The target is the sulfur relay protein DsrH from Gammaproteobacteria; the sequence shown may be a single domain of it.

Target sequence: MTLHTLNRAPSNAALLADCLRACSSGDTLLLIEDGAYCALAGQPIAWPIGVTVCALAADVAARGLDNRLASSIEQVDDAGFVQLCCEHARVISWY

Starting nanobody sequence, numbered from 1 straight along the chain: DVQLVESGGGSVQAGGSLRLSCAASGKTSSIRAMGWFRQAPGKEREGVAAGYTARDVTYYADSVKGRFTVSLDNAENTVYLQMNSLKPEDTALYYCAARVPPAITGDIFGNYGYWGQGTQVTVSS

Folding the sequences together gives this model.
């Protein structure tokens, strides 16, 4: 199981595509920094099957995105991020 | 689904030791953490000790640190609890539990969805 982090907005389509292609069933994708914009409701993103997609709450709040996220995406606090790092054998950063 | 079977409970005098075992079966590759909880009569169930399956990282309730050791055997899908220096206050029904969903909060004993039937530990003075 791999934890992926993505820190670029969906306007960086190539990075997003590479990240989604690398995800496997059972992986987790955590949207951080500007990657939080990928979590907005109405974004035409096909999330990989079997991948849990979440956003870092601090980064959502810093960008004023509260209450604007797709309903399928949960927010993770900083302590939850530490747990995600411990739960996954590998961490891959997409920047 | 995941099934959990505990063993190793029993009665012991204060200061004694017991070792609990829990074997997991079913979709065990999805398990992210395994651990032990306990419930004494009239009290809420509480987390005791747990570990992650992906890393050699374990965590403990303050009341058991230094006395209890949790260990995981990923090849056998088994979690153990070595309980040393047992006190009457450790008397409880001990449950094995597994977490499958990814963490969302910092609650290290949160979101455990699969439970064994429990094994009784009784510590007499």

Everything said below about structure or binding is a plausible estimate from a structure prediction model, and none of it has been measured.

## Trial 1: A103D, I104T, T105S

The first candidate carried three neighboring CDR3 swaps, A103D, I104T and T105S, and is predicted to destabilize the complex severely. In the parent sequence, A103 rested against the target's Q83, and its backbone hydrogen-bonded to E87. The backbones of I104 and T105 hydrogen-bonded to D77 and Q83. With the swaps in place, the model could no longer settle on a docked arrangement. One likely contributor is the new negative charge of D103 close to the target's acidic E87, though the three swaps cannot be separated here.

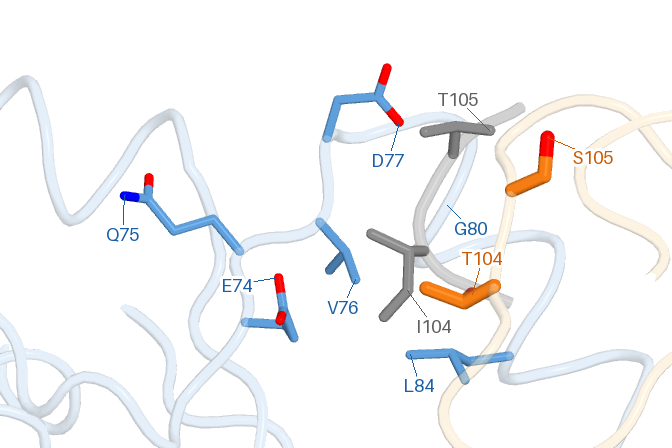
Close-up of I104T and T105S, with the old side chains in gray, the new ones in orange and the target's E74, Q75, V76, D77, G80 and L84 in blue. Only one of the repeated predictions is pictured each time, with dashes for its possible hydrogen bonds; some don't hold up in repeat predictions, and the text doesn't count them.

## Trial 2: R32Y, R55N

Next came R32Y in CDR1 with R55N in CDR2, a far poorer predicted binder than the parent sequence. R32 had lain against the target's M1 and E87, with side-chain hydrogen bonds to H88 and the backbone of G26. R55 had contacted C86, and its side chain had hydrogen-bonded to the backbones of C85 and H88. No reliable placement survived for the pair. Both swaps removed a long, positively charged side chain, which probably cost polar contacts, but this candidate cannot say which loss mattered more.

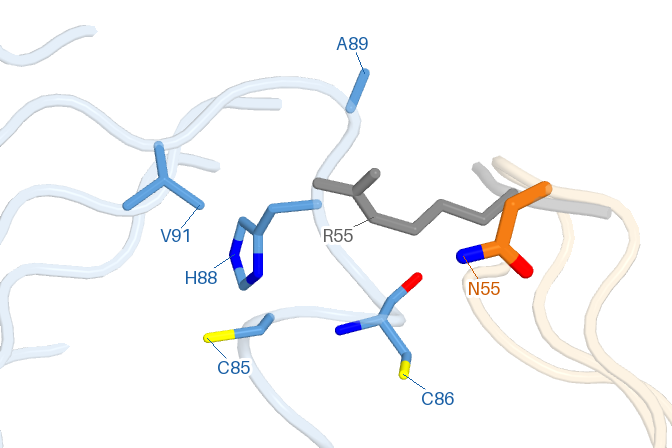
Close-up of R55N, laid onto the parent's pose, with the target's C85, C86, H88, A89 and V91.

## Trial 3: I104G

I104G was tested alone in CDR3, still against the starting sequence, and is expected to hurt binding badly. The recorded contact of I104 was a backbone-to-backbone hydrogen bond with D77, in a loop of the target. Glycine has a backbone too, so that bond was not ruled out by chemistry, yet the model lost confidence in the whole complex. Glycine's extra flexibility may have left this part of CDR3 less well held.

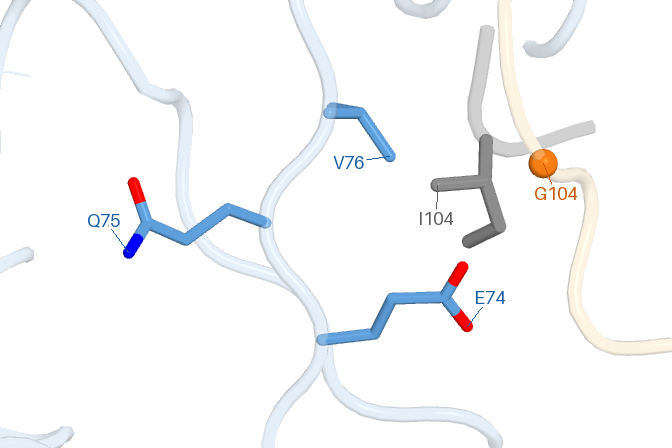
Close-up of I104G with the target's E74, Q75 and V76.

## Trial 4: R55M

The single swap R55M, in CDR2, is predicted to destabilize the complex by a large margin. Methionine is long, as arginine is, but it has no charge and cannot donate the hydrogen bonds that R55 made to the backbones of C85 and H88. The modelled interface did not hold together without them. The likely lesson is that length and greasiness alone do not replace arginine here.

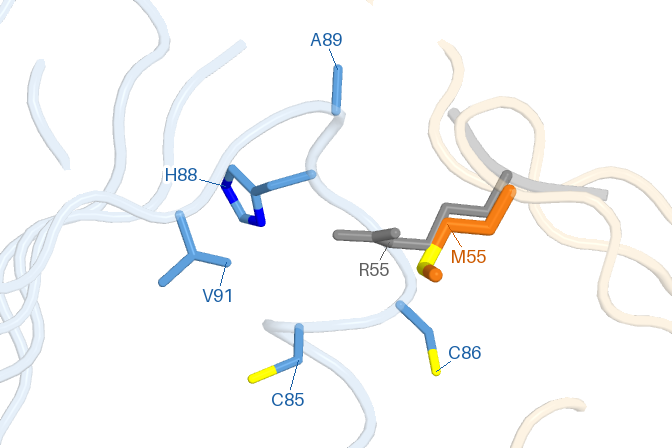
Close-up of R55M with the target's C85, C86, H88, A89 and V91.

## Trial 5: R32T, D107G

This candidate paired R32T in CDR1 with D107G in CDR3, and it came out a much poorer predicted binder. Threonine is too short to be expected to cover everything R32 had reached: M1, E87, H88 and the backbone of G26 on the target. D107 had used its backbone, not its acidic side chain, to hydrogen-bond to Q83. Neither set of contacts could be read with confidence afterwards, and the two swaps were not tested apart.

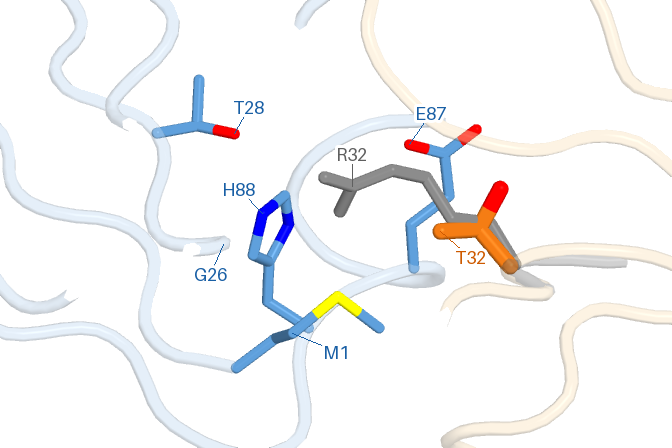
Close-up of R32T, laid onto the parent's pose, with the target's M1, G26, T28, E87 and H88.

## Trial 6: R32G, R55L

R32G and R55L changed the same two arginines again, and together they are expected to hurt binding severely. Glycine offers no side chain to meet M1 and E87 or to hydrogen-bond to H88. Leucine could still touch C86, but it cannot form R55's polar links to the backbones of C85 and H88. The loss of hydrogen-bonding side chains fits the collapse of the predicted pose, without showing how the damage divides between the two positions.

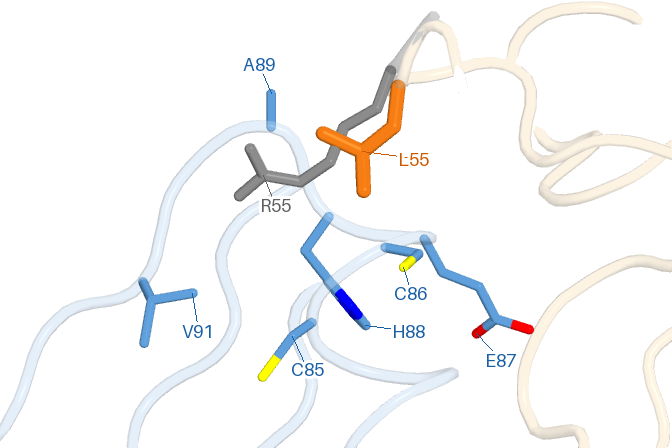
Close-up of R55L, laid onto the parent's pose, with the target's C85, C86, E87, H88, A89 and V91.

## Trial 7: R55H, G106D

Here R55H in CDR2 was joined by G106D in CDR3, and the complex is predicted to be strongly destabilized. Histidine is polar but shorter than arginine, so it may not reach the same backbone groups at C85 and H88. G106 had only marginal contact with D77, A79, G80 and Q83, so its own part in the result is unclear. Once more, the model offered no dependable arrangement.

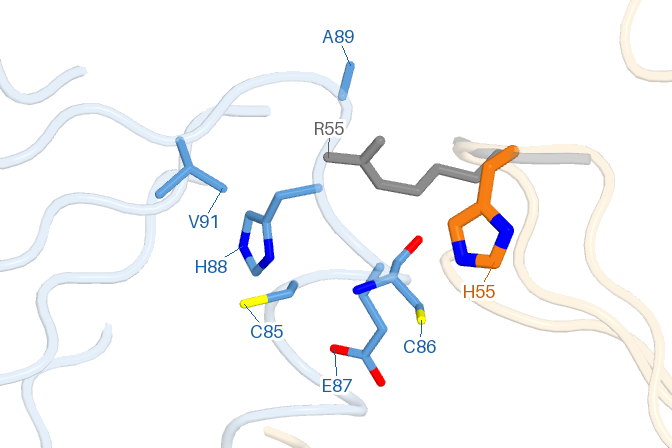
Close-up of R55H, laid onto the parent's pose, with the target's C85, C86, E87, H88, A89 and V91.

## Trial 8: A54R

A54R placed a large, charged side chain in CDR2 where a small one had been, and on its own it made a far poorer predicted binder. A54 had sat snugly against H88 and A89 in a loop of the target. Arginine's bulk may have been hard to fit there with the rest of the interface unchanged, and no trustworthy pose emerged.

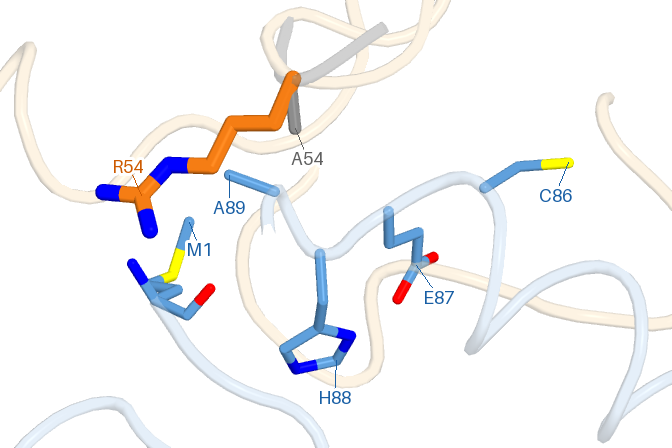
Close-up of A54R, laid onto the parent's pose, with the target's M1, C86, E87, H88 and A89.

## Trial 9: A54G

At the same position, A54G went the other way in size, and it too is expected to hurt binding greatly. Glycine lacks the methyl group with which A54 could touch H88 and A89. That is a small loss for so large a predicted effect; added flexibility in CDR2 may also have played a part, but the contacts do not settle it.

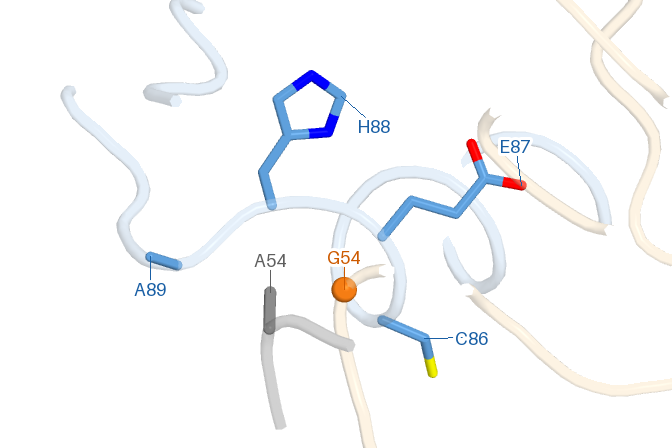
Close-up of A54G with the target's C86, E87, H88 and A89.

## Trial 10: V57I

V57I, a conservative swap in CDR2, is predicted to stabilize the complex, and it was carried forward into the parent sequence. V57 had made no lasting contact with the target, whereas I57 reached C86, at the end of a target helix. The extra carbon of isoleucine probably supplied a little more nonpolar contact.

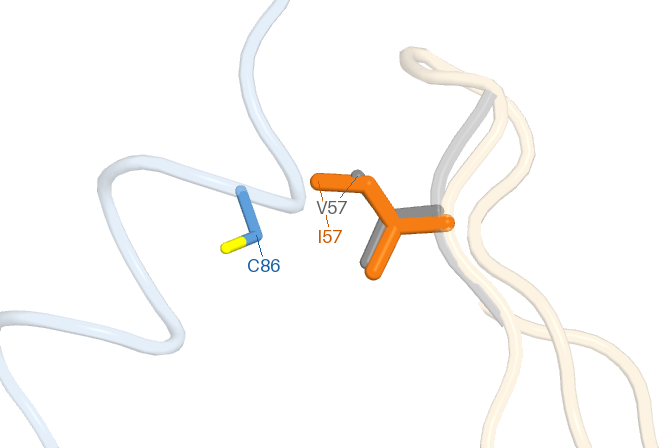
Close-up of V57I with the target's C86.

## Trial 11: R55N

With I57 now in the parent sequence, R55N was tried by itself, and it is predicted to destabilize the complex severely. Asparagine can form hydrogen bonds, but it is shorter than arginine and uncharged, so it probably could not span to the backbones of C85 and H88 while also touching C86. The result shows that losing R55 is enough for a large predicted penalty, with R32 left intact.

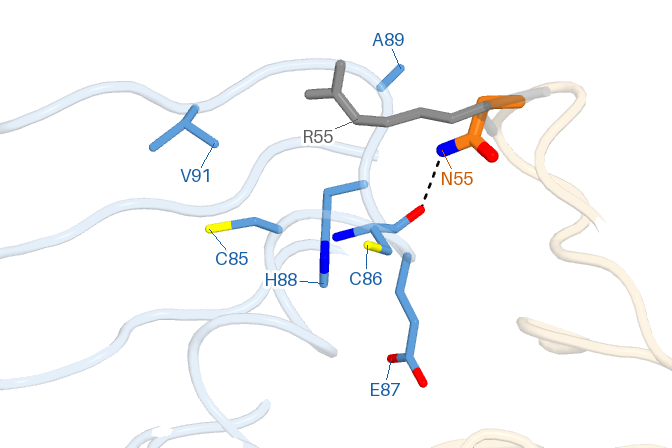
Close-up of R55N with the target's C85, C86, E87, H88, A89 and V91.

## Trial 12: A54R

A54R was then repeated on the parent sequence containing I57, and it was again a far poorer predicted binder. A54 now touched E87 as well as H88 and A89. Arginine might be expected to suit the negative charge of E87, yet the model found no stable placement for this candidate. The contacts do not explain why.

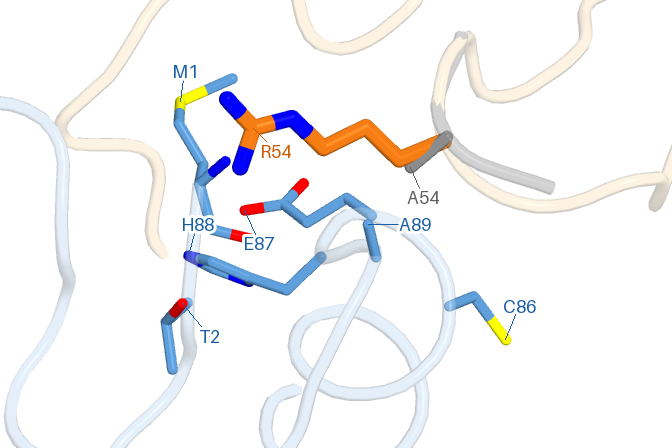
Close-up of A54R, laid onto the parent's pose, with the target's M1, T2, C86, E87, H88 and A89.

## Trial 13: A54R, P101S, I104L

This candidate combined A54R with two CDR3 swaps, P101S and I104L, and it is a better predicted binder than the parent sequence, which it replaced. R54 now lay against M1, E87 and H88, a spread that fits its greater length. S101 stayed at the fringe near E87, as P101 had, and L104 kept both the contact with E74 and the backbone hydrogen bond to D77. Elsewhere, R32 lost its bond to the backbone of G26. A54R had failed without its two companions, but the listed contacts do not reveal how they made the difference.

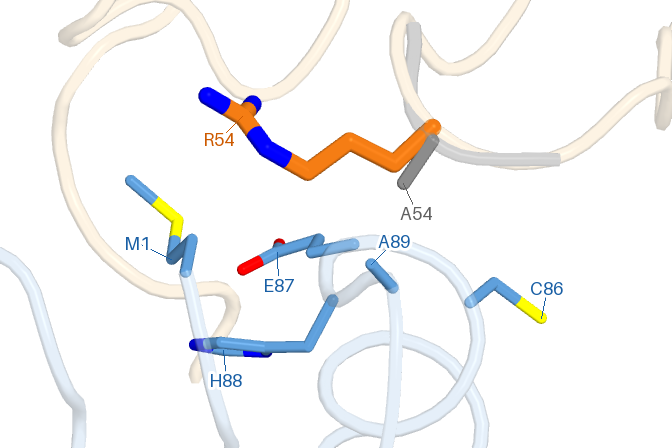
Close-up of A54R with the target's M1, C86, E87, H88 and A89.

## Trial 14: S30G, R99P

S30G in CDR1 and R99P in CDR3 were introduced together, and they are expected to hurt binding severely. S30 had only a glancing contact with M1. R99 had formed a salt bridge with E87, and proline, having no charge, cannot replace it. That loss is the more obvious suspect, though the swaps were never separated.

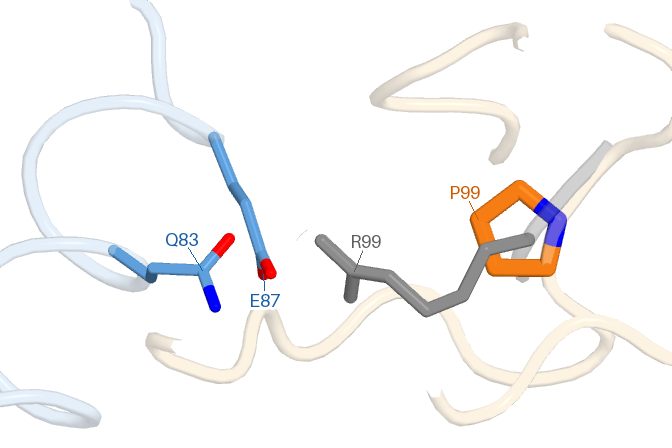
Close-up of R99P, laid onto the parent's pose, with the target's Q83 and E87.

## Trial 15: R54A, I57V, L104I

Three earlier swaps were reversed at once through R54A, I57V and L104I, giving a poorer predicted binder, though with a pose that could still be read. A54 no longer touched M1, and V57 lost I57's contact with C86. I104 made the same contacts as L104. R32 exchanged a hydrogen bond to T28 for one to H88. Less side-chain surface at positions 54 and 57 may account for the decline, but the shares cannot be assigned.

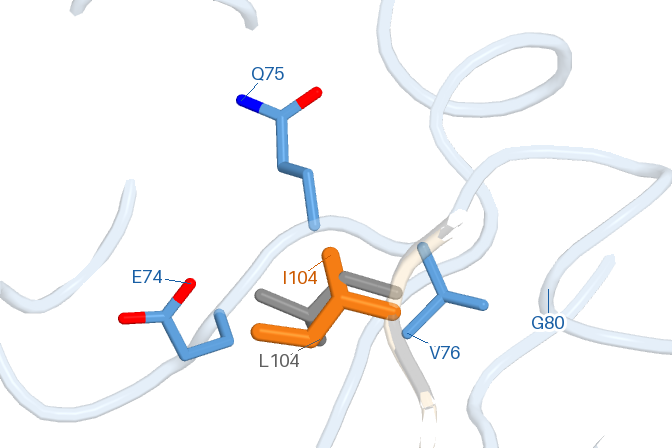
Close-up of L104I with the target's E74, Q75, V76 and G80.

## Trial 16: R32N, Y112F

The pair R32N in CDR1 and Y112F in CDR3 is predicted to stabilize the complex, and both swaps were carried forward. N32 kept contact with E87 but gave up R32's salt bridge to it, along with the contacts to M1 and T28. Position 112 had no lasting target contact before or after. Other residues shifted: Y52 met Q83, R54 hydrogen-bonded to the backbone of E87, and R99 hydrogen-bonded to Q83, while I57 lost C86 and P102 lost T52. Perhaps a smaller, uncharged residue at 32 eased crowding among the arginines near E87.

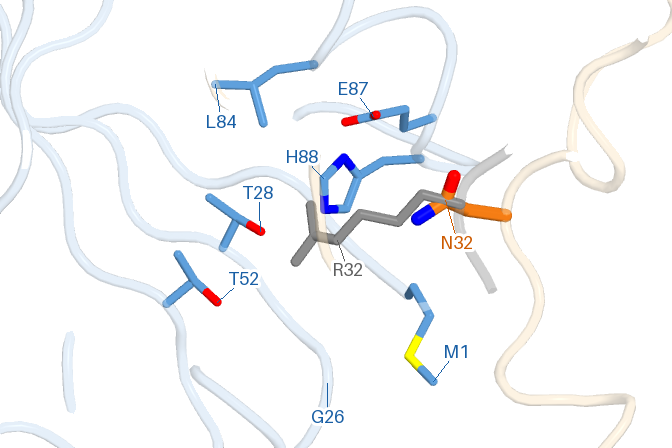
Close-up of R32N with the target's M1, G26, T28, T52, L84, E87 and H88.

The last candidate is the overall best, and it is predicted to bind far better than the starting sequence. It carries R32N, A54R, V57I, P101S, I104L and Y112F.

Final nanobody sequence: DVQLVESGGGSVQAGGSLRLSCAASGKTSSINAMGWFRQAPGKEREGVAAGYTRRDITYYADSVKGRFTVSLDNAENTVYLQMNSLKPEDTALYYCAARVSPALTGDIFGNFGYWGQGTQVTVSS

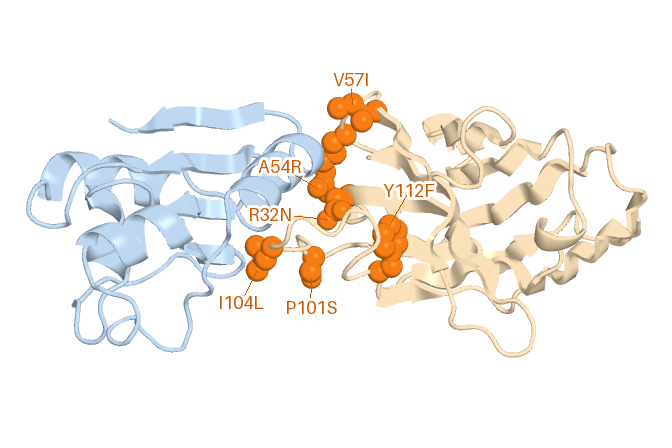
The whole final complex, with the target in pale blue, the binder in pale orange and the side chains that differ from the start shown as orange spheres.

## What this target wants from a binder

The predictions favor a binder that gathers around Q83 to A89, where a target helix runs into a loop. Position 55 gives the clearest lesson: keep arginine, which reaches the backbones of C85 and H88 and also touches C86. Asparagine and methionine failed there alone, and leucine and histidine failed alongside other swaps.

Position 99 also appears to want a positive charge to pair with E87, although proline was tested only together with S30G. Position 32 is more forgiving than its many starting contacts suggest. Asparagine was favored there together with Y112F, while tyrosine, threonine and glycine appeared only in failed pairs.

At position 54, the predictions favor arginine only in the company of S101 and L104; arginine alone failed twice, and so did glycine alone. Isoleucine is favored over valine at 57, even though its contact with C86 was absent from the final model. At 104, a branched nonpolar residue, leucine or isoleucine, looks suitable, while glycine is best avoided.

In CDR3, the backbones of residues 103, 105 and 107 hydrogen-bond to E87 or Q83, so the loop's shape probably matters as much as its side chains. The predictions advise caution with added acid near E87 or D77, though both such swaps were tested only in combination.